# Mutating a minibinder against a ComEA family protein

The target was a ComEA family DNA-binding protein from Actinomycetes.

Target sequence: MPPVTSSAAPVTPGAATGTGGQTPAGEIVVDVAGKVRRPGIVTLPAGSRVHEAIRAAGGLRPGATTAGLNLARRLVDGEQVVVGRPPAPTGQAPSGGATGGQDAMVDLNTATLEQLDGLPGVGPVLAQRILDYRTEHGGFRNVAQLKNVSGIGPSRFADLEPKVRV

Starting binder sequence: SLPWNELKEYARRFFEKRGGSEEDYYVFIYNIEMALEESEEYFKEMLREFLDYYDGSEKDFKFYLRMWKKIRQ

Predicted structure:
């Protein structure tokens, strides 16, 4: 295999795969995943905080949530920052809602305002509009009817479809 | 600053009109603030992605671009 010349390099000194070794002692490497614009590995000054990792990853995508993230928390070298994921229940297994295997899918016809408000891209106003639609039409007959609710466009519907049922 | 206040007020109405959550608003504002350190092309691409997701109009796009430019001055 021909060695890649260090041409154009800003003299990246042999930064072959294993040689990011010129990382100053004051830098850390973290993996940013989830609903960010450029997921992947970022290098940051030591003492950097979660929000700086998100900025380095291009910022948040629409529909992201920072629930479960402390944006001000200092990063630990080698950690992964995951944006837009609910808390990981697997290791704790409390009571509750293991039922249905629907992964906490929300039933549009029985959901409360609070359950609807918890959906991606849905706030109190949209949640109320969904309830109003349900009342006016005698319930939802299929999930696609969400697109009839003012404020739910194609991209938001695509995020909602896998999380709801009728 | 005054342009920031105008942008935030507009954005709050934008998300209320479209039923967005409080989190949607803060994520958007967070991204705009971050983009102040980035190029205009970066901002336009980010802005277009958000407006497409929330069914924003060209009027919204022009408003946010104008405000972002003022905040950068």
């Amino acid at each position: 295999m021909p060695p890649v010349t260090s041409s154009a390099a800003p003299v990246t000194p042999g930064a072959a795969t294993g040689t990011g070794g010129q990382t100053p002692a004051g830098e850390i490497v973290v993996d940013v995943a989830g609903k960010v614009r450029r997921p992947g590995i970022v290098t940051l000054p030591a003492g950097s905080r979660v929000h700086e990792a998100i900025r380095a990853a291009g910022g948040l995508r629409p529909g992201a949530t920072t629930a479960g993230l402390n944006l001000a928390r200092r990063l630990v070298d080698g950690e992964q920052v995951v944006v837009g994921r609910p808390p990981a229940p697997t290791g704790q297994a409390p009571s509750g809602g293991a039922t249905g295997g629907q992964d906490a899918m929300v039933d549009l016809n029985t959901a409360t305002l609070e359950q609807l408000d918890g959906l991606p891209g849905v706030g109190p106003v949209l949640a109320q509009r969904i309830l109003d639609y349900r009342t006016e039409h005698g319930g939802f007959r299929n999930v696609a009817q969400l697109k009839n609710v003012s404020g739910i466009g194609p991209s938001r519907f695509a995020d909602l479809e896998p999380k709801v049922r009728v | 600053s005054l342009p920031w206040n105008e942008l935030k007020e507009y954005a709050r109405r934008f998300f209320e009109k479209r039923g967005g959550s409080e989190e949607d608003y803060y994520v958007f504002i967070y991204n705009i603030e971050m983009a102040l350190e980035e190029s205009e092309e970066y901002f336009k691409e980010m802005l277009r992605e958000f407006l497409d997701y929330y069914d924003g109009s060209e009027k919204d796009f022009k408003f946010y671009l104008r405000m972002w430019k003022k905040i950068r001055q």

All structures and binding effects described here were predicted computationally, and none was measured.

## 1. R18K

R18, in the binder's first helix, only grazed target L126, R129, G151 and R156. As a variant of the starting design, R18K was predicted to be a stronger binder, and it became the baseline. The backbone of K18 formed a hydrogen bond to target R156. Since the side chain did not make this bond, the gain may have reflected a small adjustment in how the helix sat.

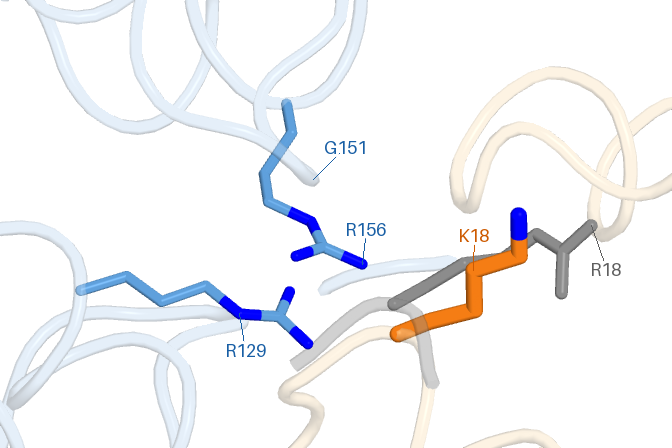
R18K near target R129, G151 and R156, with the old side chain in gray, the new one in orange and target residues in blue. Only one of the repeated predictions is pictured each time, with dashes for its possible hydrogen bonds; a bond that most other predictions lack is treated as absent in the text.

## 2. M34L

M34, in helix 2, packed against target R55 and G59. When M34L was modeled, the complex was essentially unaffected, and the baseline kept methionine. L34 still rested on R55, though no longer on G59. Either medium-sized hydrophobic residue apparently covered the nonpolar stem of the arginine about equally well.

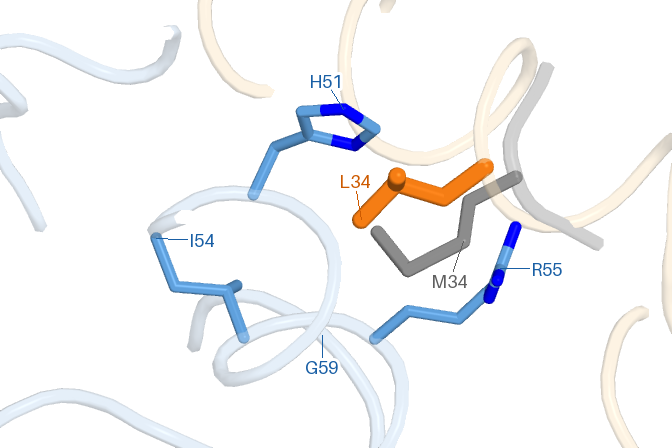
M34L with target H51, I54, R55 and G59.

## 3. Y54G

Y54, in helix 3, lay against target R156. Y54G made little difference to predicted binding and was not kept. G54 hardly reached the target, and binder Y53 lost its hydrogen bond and packing with target D159. However, binder D24 gained a salt bridge to R156, and K18 settled against target G151. These new contacts may have made up for the missing ring.

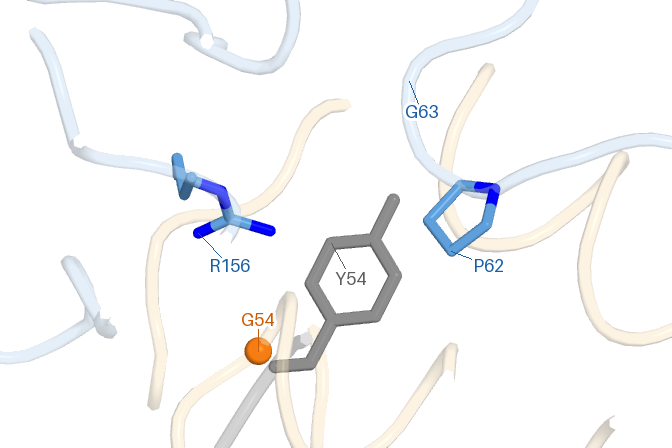
Y54G with target P62, G63 and R156.

## 4. K17R/D24K/M34F

K17, in helix 1, hydrogen-bonded through its backbone to target R129. In helix 2, D24 skimmed target G63, G121 and V122, while M34 packed on R55 and G59. In terms of predicted binding, K17R/D24K/M34F made the binder far inferior to the baseline and was dropped.

The binder shifted on the target. F34 touched R55, but R17 and K24 found no lasting partner, and the backbone hydrogen bonds from binder K18 to target R156 and binder G19 to target G123 disappeared. Reversing the charge at position 24, within reach of R156, was a plausible cause, although these mutations were not tested separately.

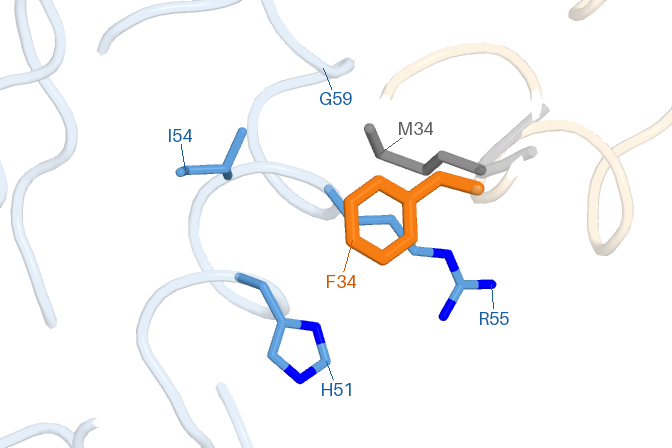
M34F with target H51, I54, R55 and G59.

## 5. D24E/E49Y/Y54I

D24 had only marginal contacts around target G121, and Y54 packed on R156. E49, in helix 3, formed salt bridges with target R37 and R61 and rested on P62. The prediction for D24E/E49Y/Y54I was a poorer binder than the baseline, so it was set aside.

E24 reached G121 and paired with R156, and I54 still packed on R156. Y49 lay against all three former partners and hydrogen-bonded to R61, but a neutral ring could not replace the salt bridges. Their loss may have outweighed the gains, as may the loss of hydrogen bonds from binder E23 and Y53.

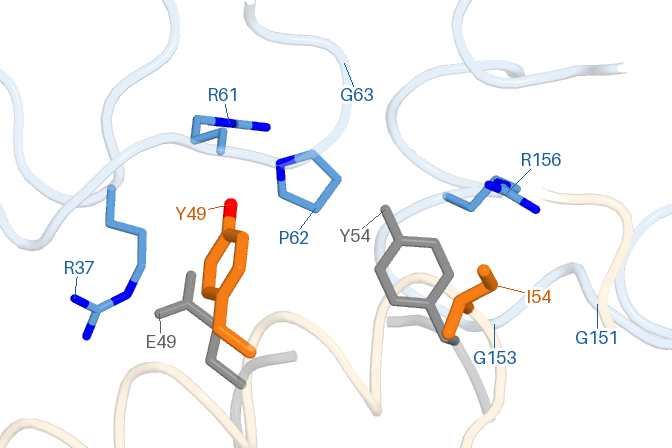
E49Y and Y54I with target residues including R37, R61, P62 and R156.

## 6. E49W

E49 held its carboxylate against target R37 and R61, next to P62. As a variant of the baseline, E49W was computed to be a much weaker binder and was rejected. W49 packed on R37 and P62 without either salt bridge. Binder M46 also lost contact with R37, F50 with R61, and G19 with target G123. This single mutation suggested that the arginine pair needed an acidic partner, and that a bulky ring disturbed the neighboring contacts.

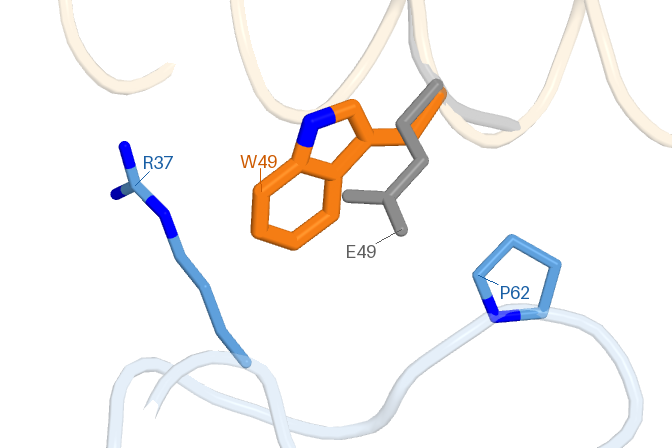
E49W with target R37 and P62, the old binder overlaid on the new pose.

## 7. Y26D/M34W

In helix 2, Y26 brushed target T66 and L71, and M34 packed on R55 and G59. When Y26D/M34W was modeled, the complex was stabilized, and this variant became the baseline.

D26 made no persistent contact, whereas W34 spread across target H51, I54, R55, L60 and L71. Binder Y30 came off L60, and binder E37 traded its salt bridge with R55 for packing. The broad indole probably buried nonpolar surface that methionine, leucine and phenylalanine had not reached, but its contribution could not be separated from that of Y26D.

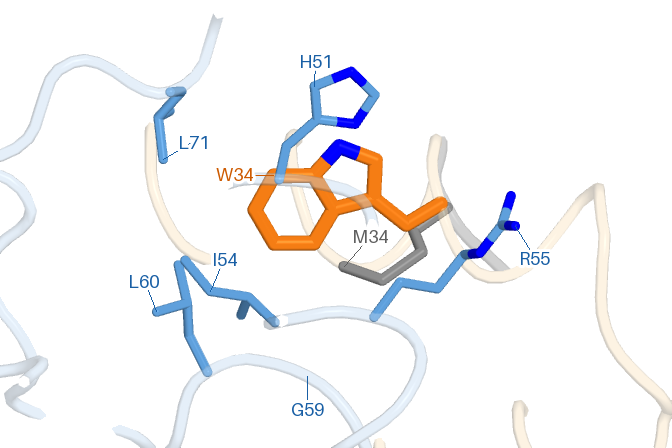
M34W with target H51, I54, R55, G59, L60 and L71.

## 8. K18R

K18 bonded through its backbone to target R156. The reversion K18R left predicted binding about where it was, and lysine stayed. R18 made the same backbone hydrogen bond this time. The advantage of lysine in step 1 therefore seemed to depend on the rest of the binder.

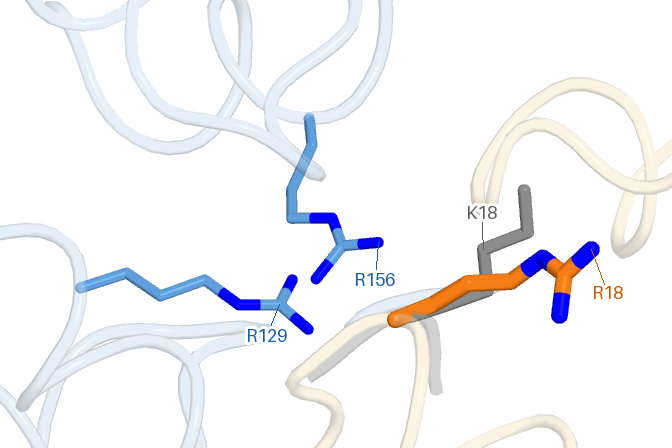
K18R with target R129 and R156.

## 9. G20E

G20, in the loop between helices 1 and 2, made glancing contact with target G121, G123 and R156. In terms of modeled binding, G20E made the binder inferior to the baseline and was discarded. E20 had no steady partner, and the adjacent backbone bonds, from K18 to target R156 and G19 to target G123, were lost. Glycine permits backbone angles that other residues resist, and it probably let this turn fit closely against the target.

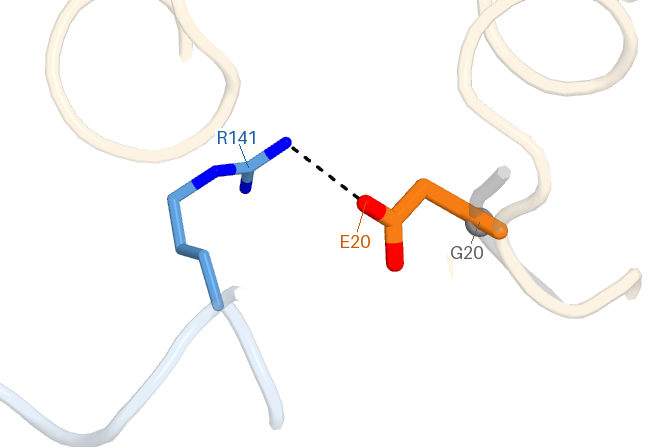
G20E with target R141, the old binder overlaid on the new pose.

## 10. E37L/E49H/Y54F

Binder E37, in the loop after helix 2, packed on target R55. E49 paired with target R37 and R61, and Y54 lay on R156. The model rated E37L/E49H/Y54F a far poorer binder, and the baseline stood.

L37 and F54 kept their predecessors' packing. H49 touched target R37 and P62 but formed no salt bridges, and binder W34 slipped off target I54 and L60. Given step 6, losing the acid at position 49 was the likeliest cause, though the other mutations may have contributed.

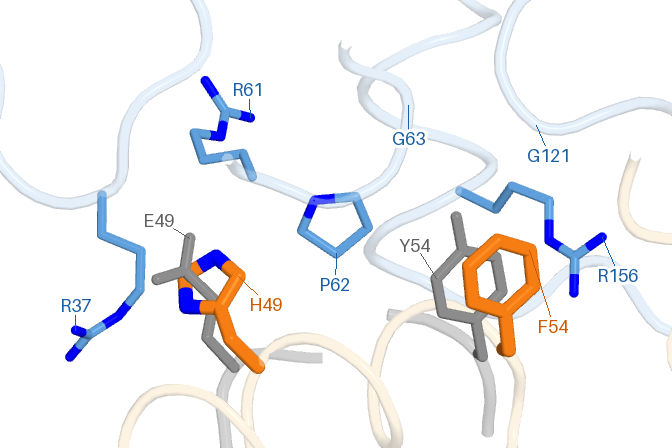
E49H and Y54F with target residues including R37, R61, P62 and R156.

## 11. E45D

E45, in helix 3, formed a salt bridge with target R37. As a variant of the baseline, E45D was predicted to be an equally effective binder and was not adopted. The shorter D45 scarcely reached R37. This bridge appeared dispensable, perhaps because binder E49 already engaged the same arginine.

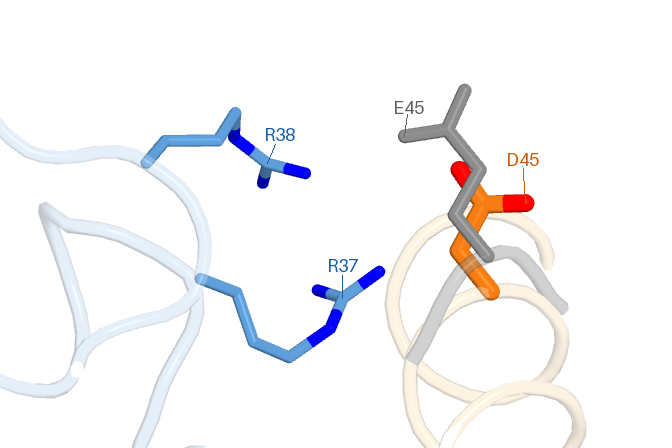
E45D with target R37 and R38.

## 12. E23R/E37K/E38L

E23, in helix 2, packed on target T65 and hydrogen-bonded to it and to the backbone of T66. Binder loop residues E37 and E38 both lay against target R55, with E38 forming a salt bridge. When E23R/E37K/E38L was modeled, the complex was destabilized, so none of the three was kept.

R23 bonded instead to the backbone of target D117 and L119. K37 put a positive charge beside R55, and L38 lost contact. Binder W34 also left target I54 and L60, and Y42 lost its bond to the R55 backbone. Replacing attraction to R55 with repulsion was a reasonable explanation, though it was not isolated.

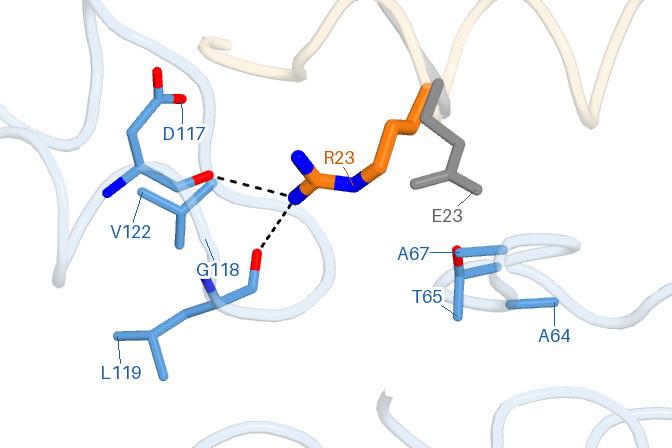
E23R with target residues including T65, D117 and L119.

## 13. V27K/F50Y

V27, in helix 2, packed on target L60, and F50, in helix 3, covered L60, R61 and P62. Together, V27K/F50Y badly hurt predicted binding and was rejected.

K27 still touched L60 and added a hydrogen bond to the backbone of target A64. Y50 kept R61 and P62 but swapped packing on L60 for a bond to its backbone, while binder E49 stopped packing on target R37. The new bonds may not have repaid the cost of burying polar groups in this hydrophobic patch. Either mutation could have been responsible.

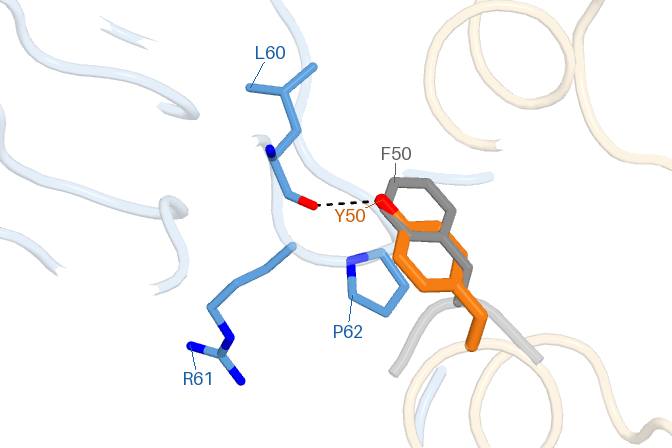
F50Y with target L60, R61 and P62.

## 14. D24E/Y54R

D24 sat at the edge of target G121 and V122, and Y54 packed on R156. In terms of computed binding, D24E/Y54R left the binder inferior to the baseline and was not retained.

Neither new residue held a contact. The binder moved, and K17, K18 and G19 all lost their backbone bonds to the target. Since Y54G had been tolerated, repulsion between R54 and target R156 seemed more likely than a need for the ring. D24E could not be excluded, having also been part of the variant in step 5.

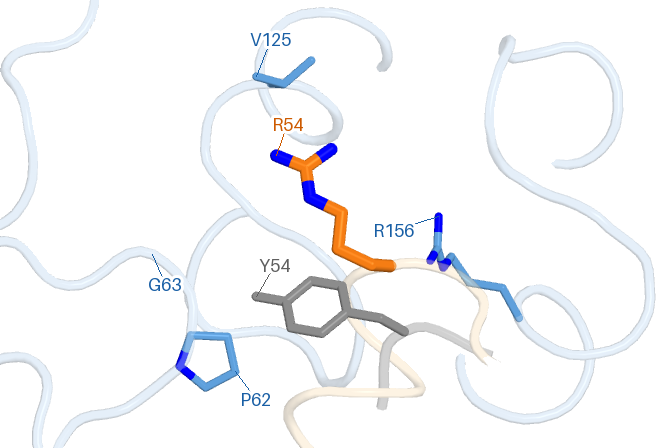
Y54R with target P62, G63, V125 and R156.

## 15. E23T/D52E

E23 hydrogen-bonded to target T65 and T66, while D52, in helix 3, only just reached target S155. E23T/D52E was predicted to be on par with the baseline, which remained in place. T23 packed on T65 without the hydrogen bonds, and E52 made no stable contact. The E23 bonds apparently added little, perhaps because water could satisfy the same groups, unless the two mutations offset each other.

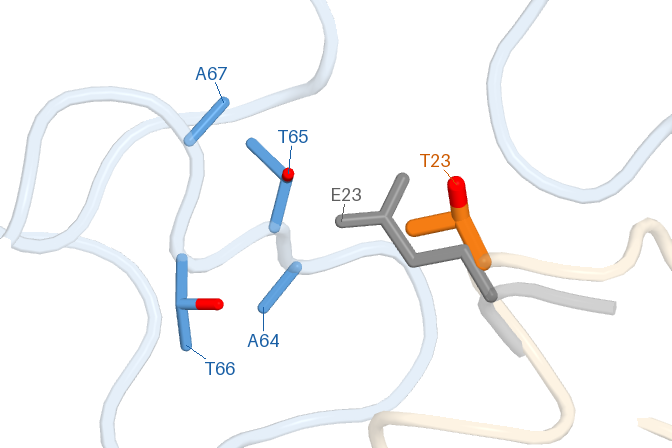
E23T with target A64, T65, T66 and A67.

## 16. E38D

Binder E38 both packed on target R55 and formed a salt bridge with it. As a variant of the baseline, E38D was expected to be a weaker binder and was dropped. D38 kept the bridge but lost the packing, and binder Y42 lost its hydrogen bonds to the backbone of target R55 and G59. Charge alone seemed insufficient here: the extra methylene of glutamate probably allowed ion pairing without pulling the neighboring residues out of place.

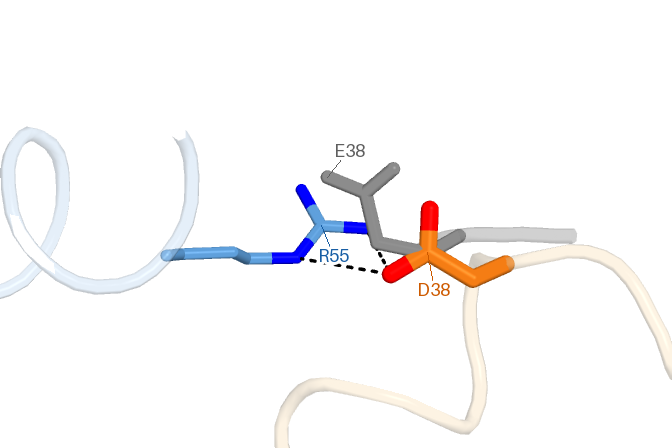
E38D with target R55.

## 17. K17E/E37P/E45D

K17 bonded through its backbone to target R129, binder E37 packed on target R55, and E45 paired with target R37. When K17E/E37P/E45D was modeled, the complex was stabilized, and all three mutations were carried forward.

E17 kept the backbone bond, P37 and D45 barely reached their arginines, and binder D24 gained packing on target G121. These contacts did little to explain the gain. E45D alone had been neutral, which pointed toward the other two mutations or the combination. An acid near R129 may have improved the electrostatics, and proline may have stiffened the loop.

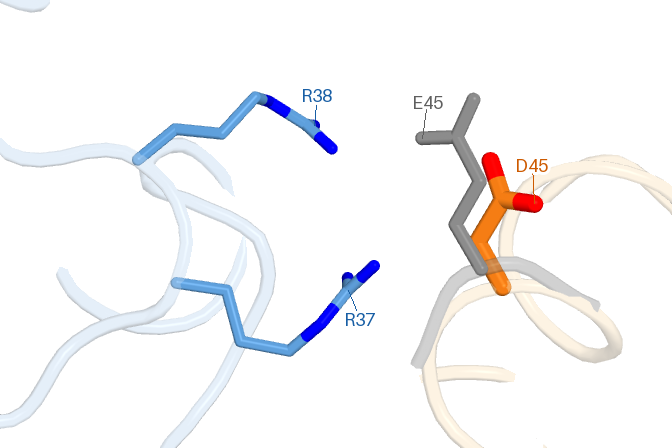
E45D with target R37 and R38.

## The best design and what the target favors

The best design came from step 17 and carried K17E/R18K/Y26D/M34W/E37P/E45D. Its interface was modeled with confidence, and it was predicted to bind far better than the starting design.

Final binder sequence: SLPWNELKEYARRFFEEKGGSEEDYDVFIYNIEWALPESEEYFKDMLREFLDYYDGSEKDFKFYLRMWKKIRQ

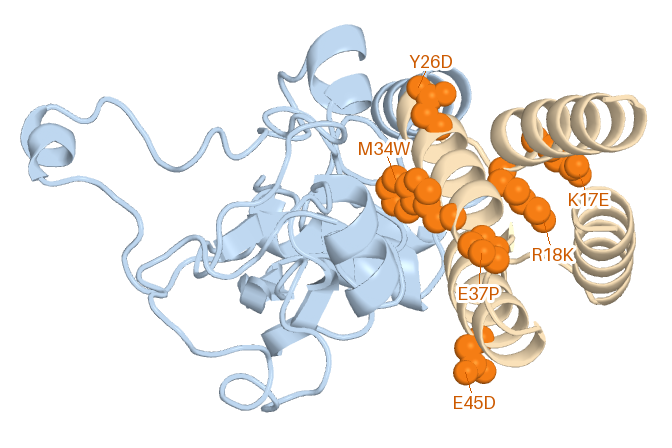
The final complex, with the target in pale blue, the binder in pale orange and side chains differing from the start as orange spheres.

The predictions favored a nonpolar center with acids placed against the target's arginines. In the center, binder V27 and F50 covered target L60 to P62, and W34, introduced together with Y26D, filled the surface from H51 to L71. The clearest charge preferences were glutamate at binder position 49, facing target R37 and R61, and at position 38, where aspartate served R55 less well.

The models also favored glycine at binder position 20, beside the backbone bonds from residues 17 to 19 to target R129, R156 and G123. Binder N31, Y42 and Y53 supplied further packing and hydrogen bonds but were never mutated. Positions 18, 23, 45, 52 and 54 tolerated at least one substitution.

The changes to avoid, according to the predictions, were aromatic replacements for E49, a shorter acid at position 38 and glutamate in place of G20. Combined mutations also argued, less firmly, against polar groups at positions 27 and 50 and against positive charges at 24, 37 and 54, near target R156 and R55.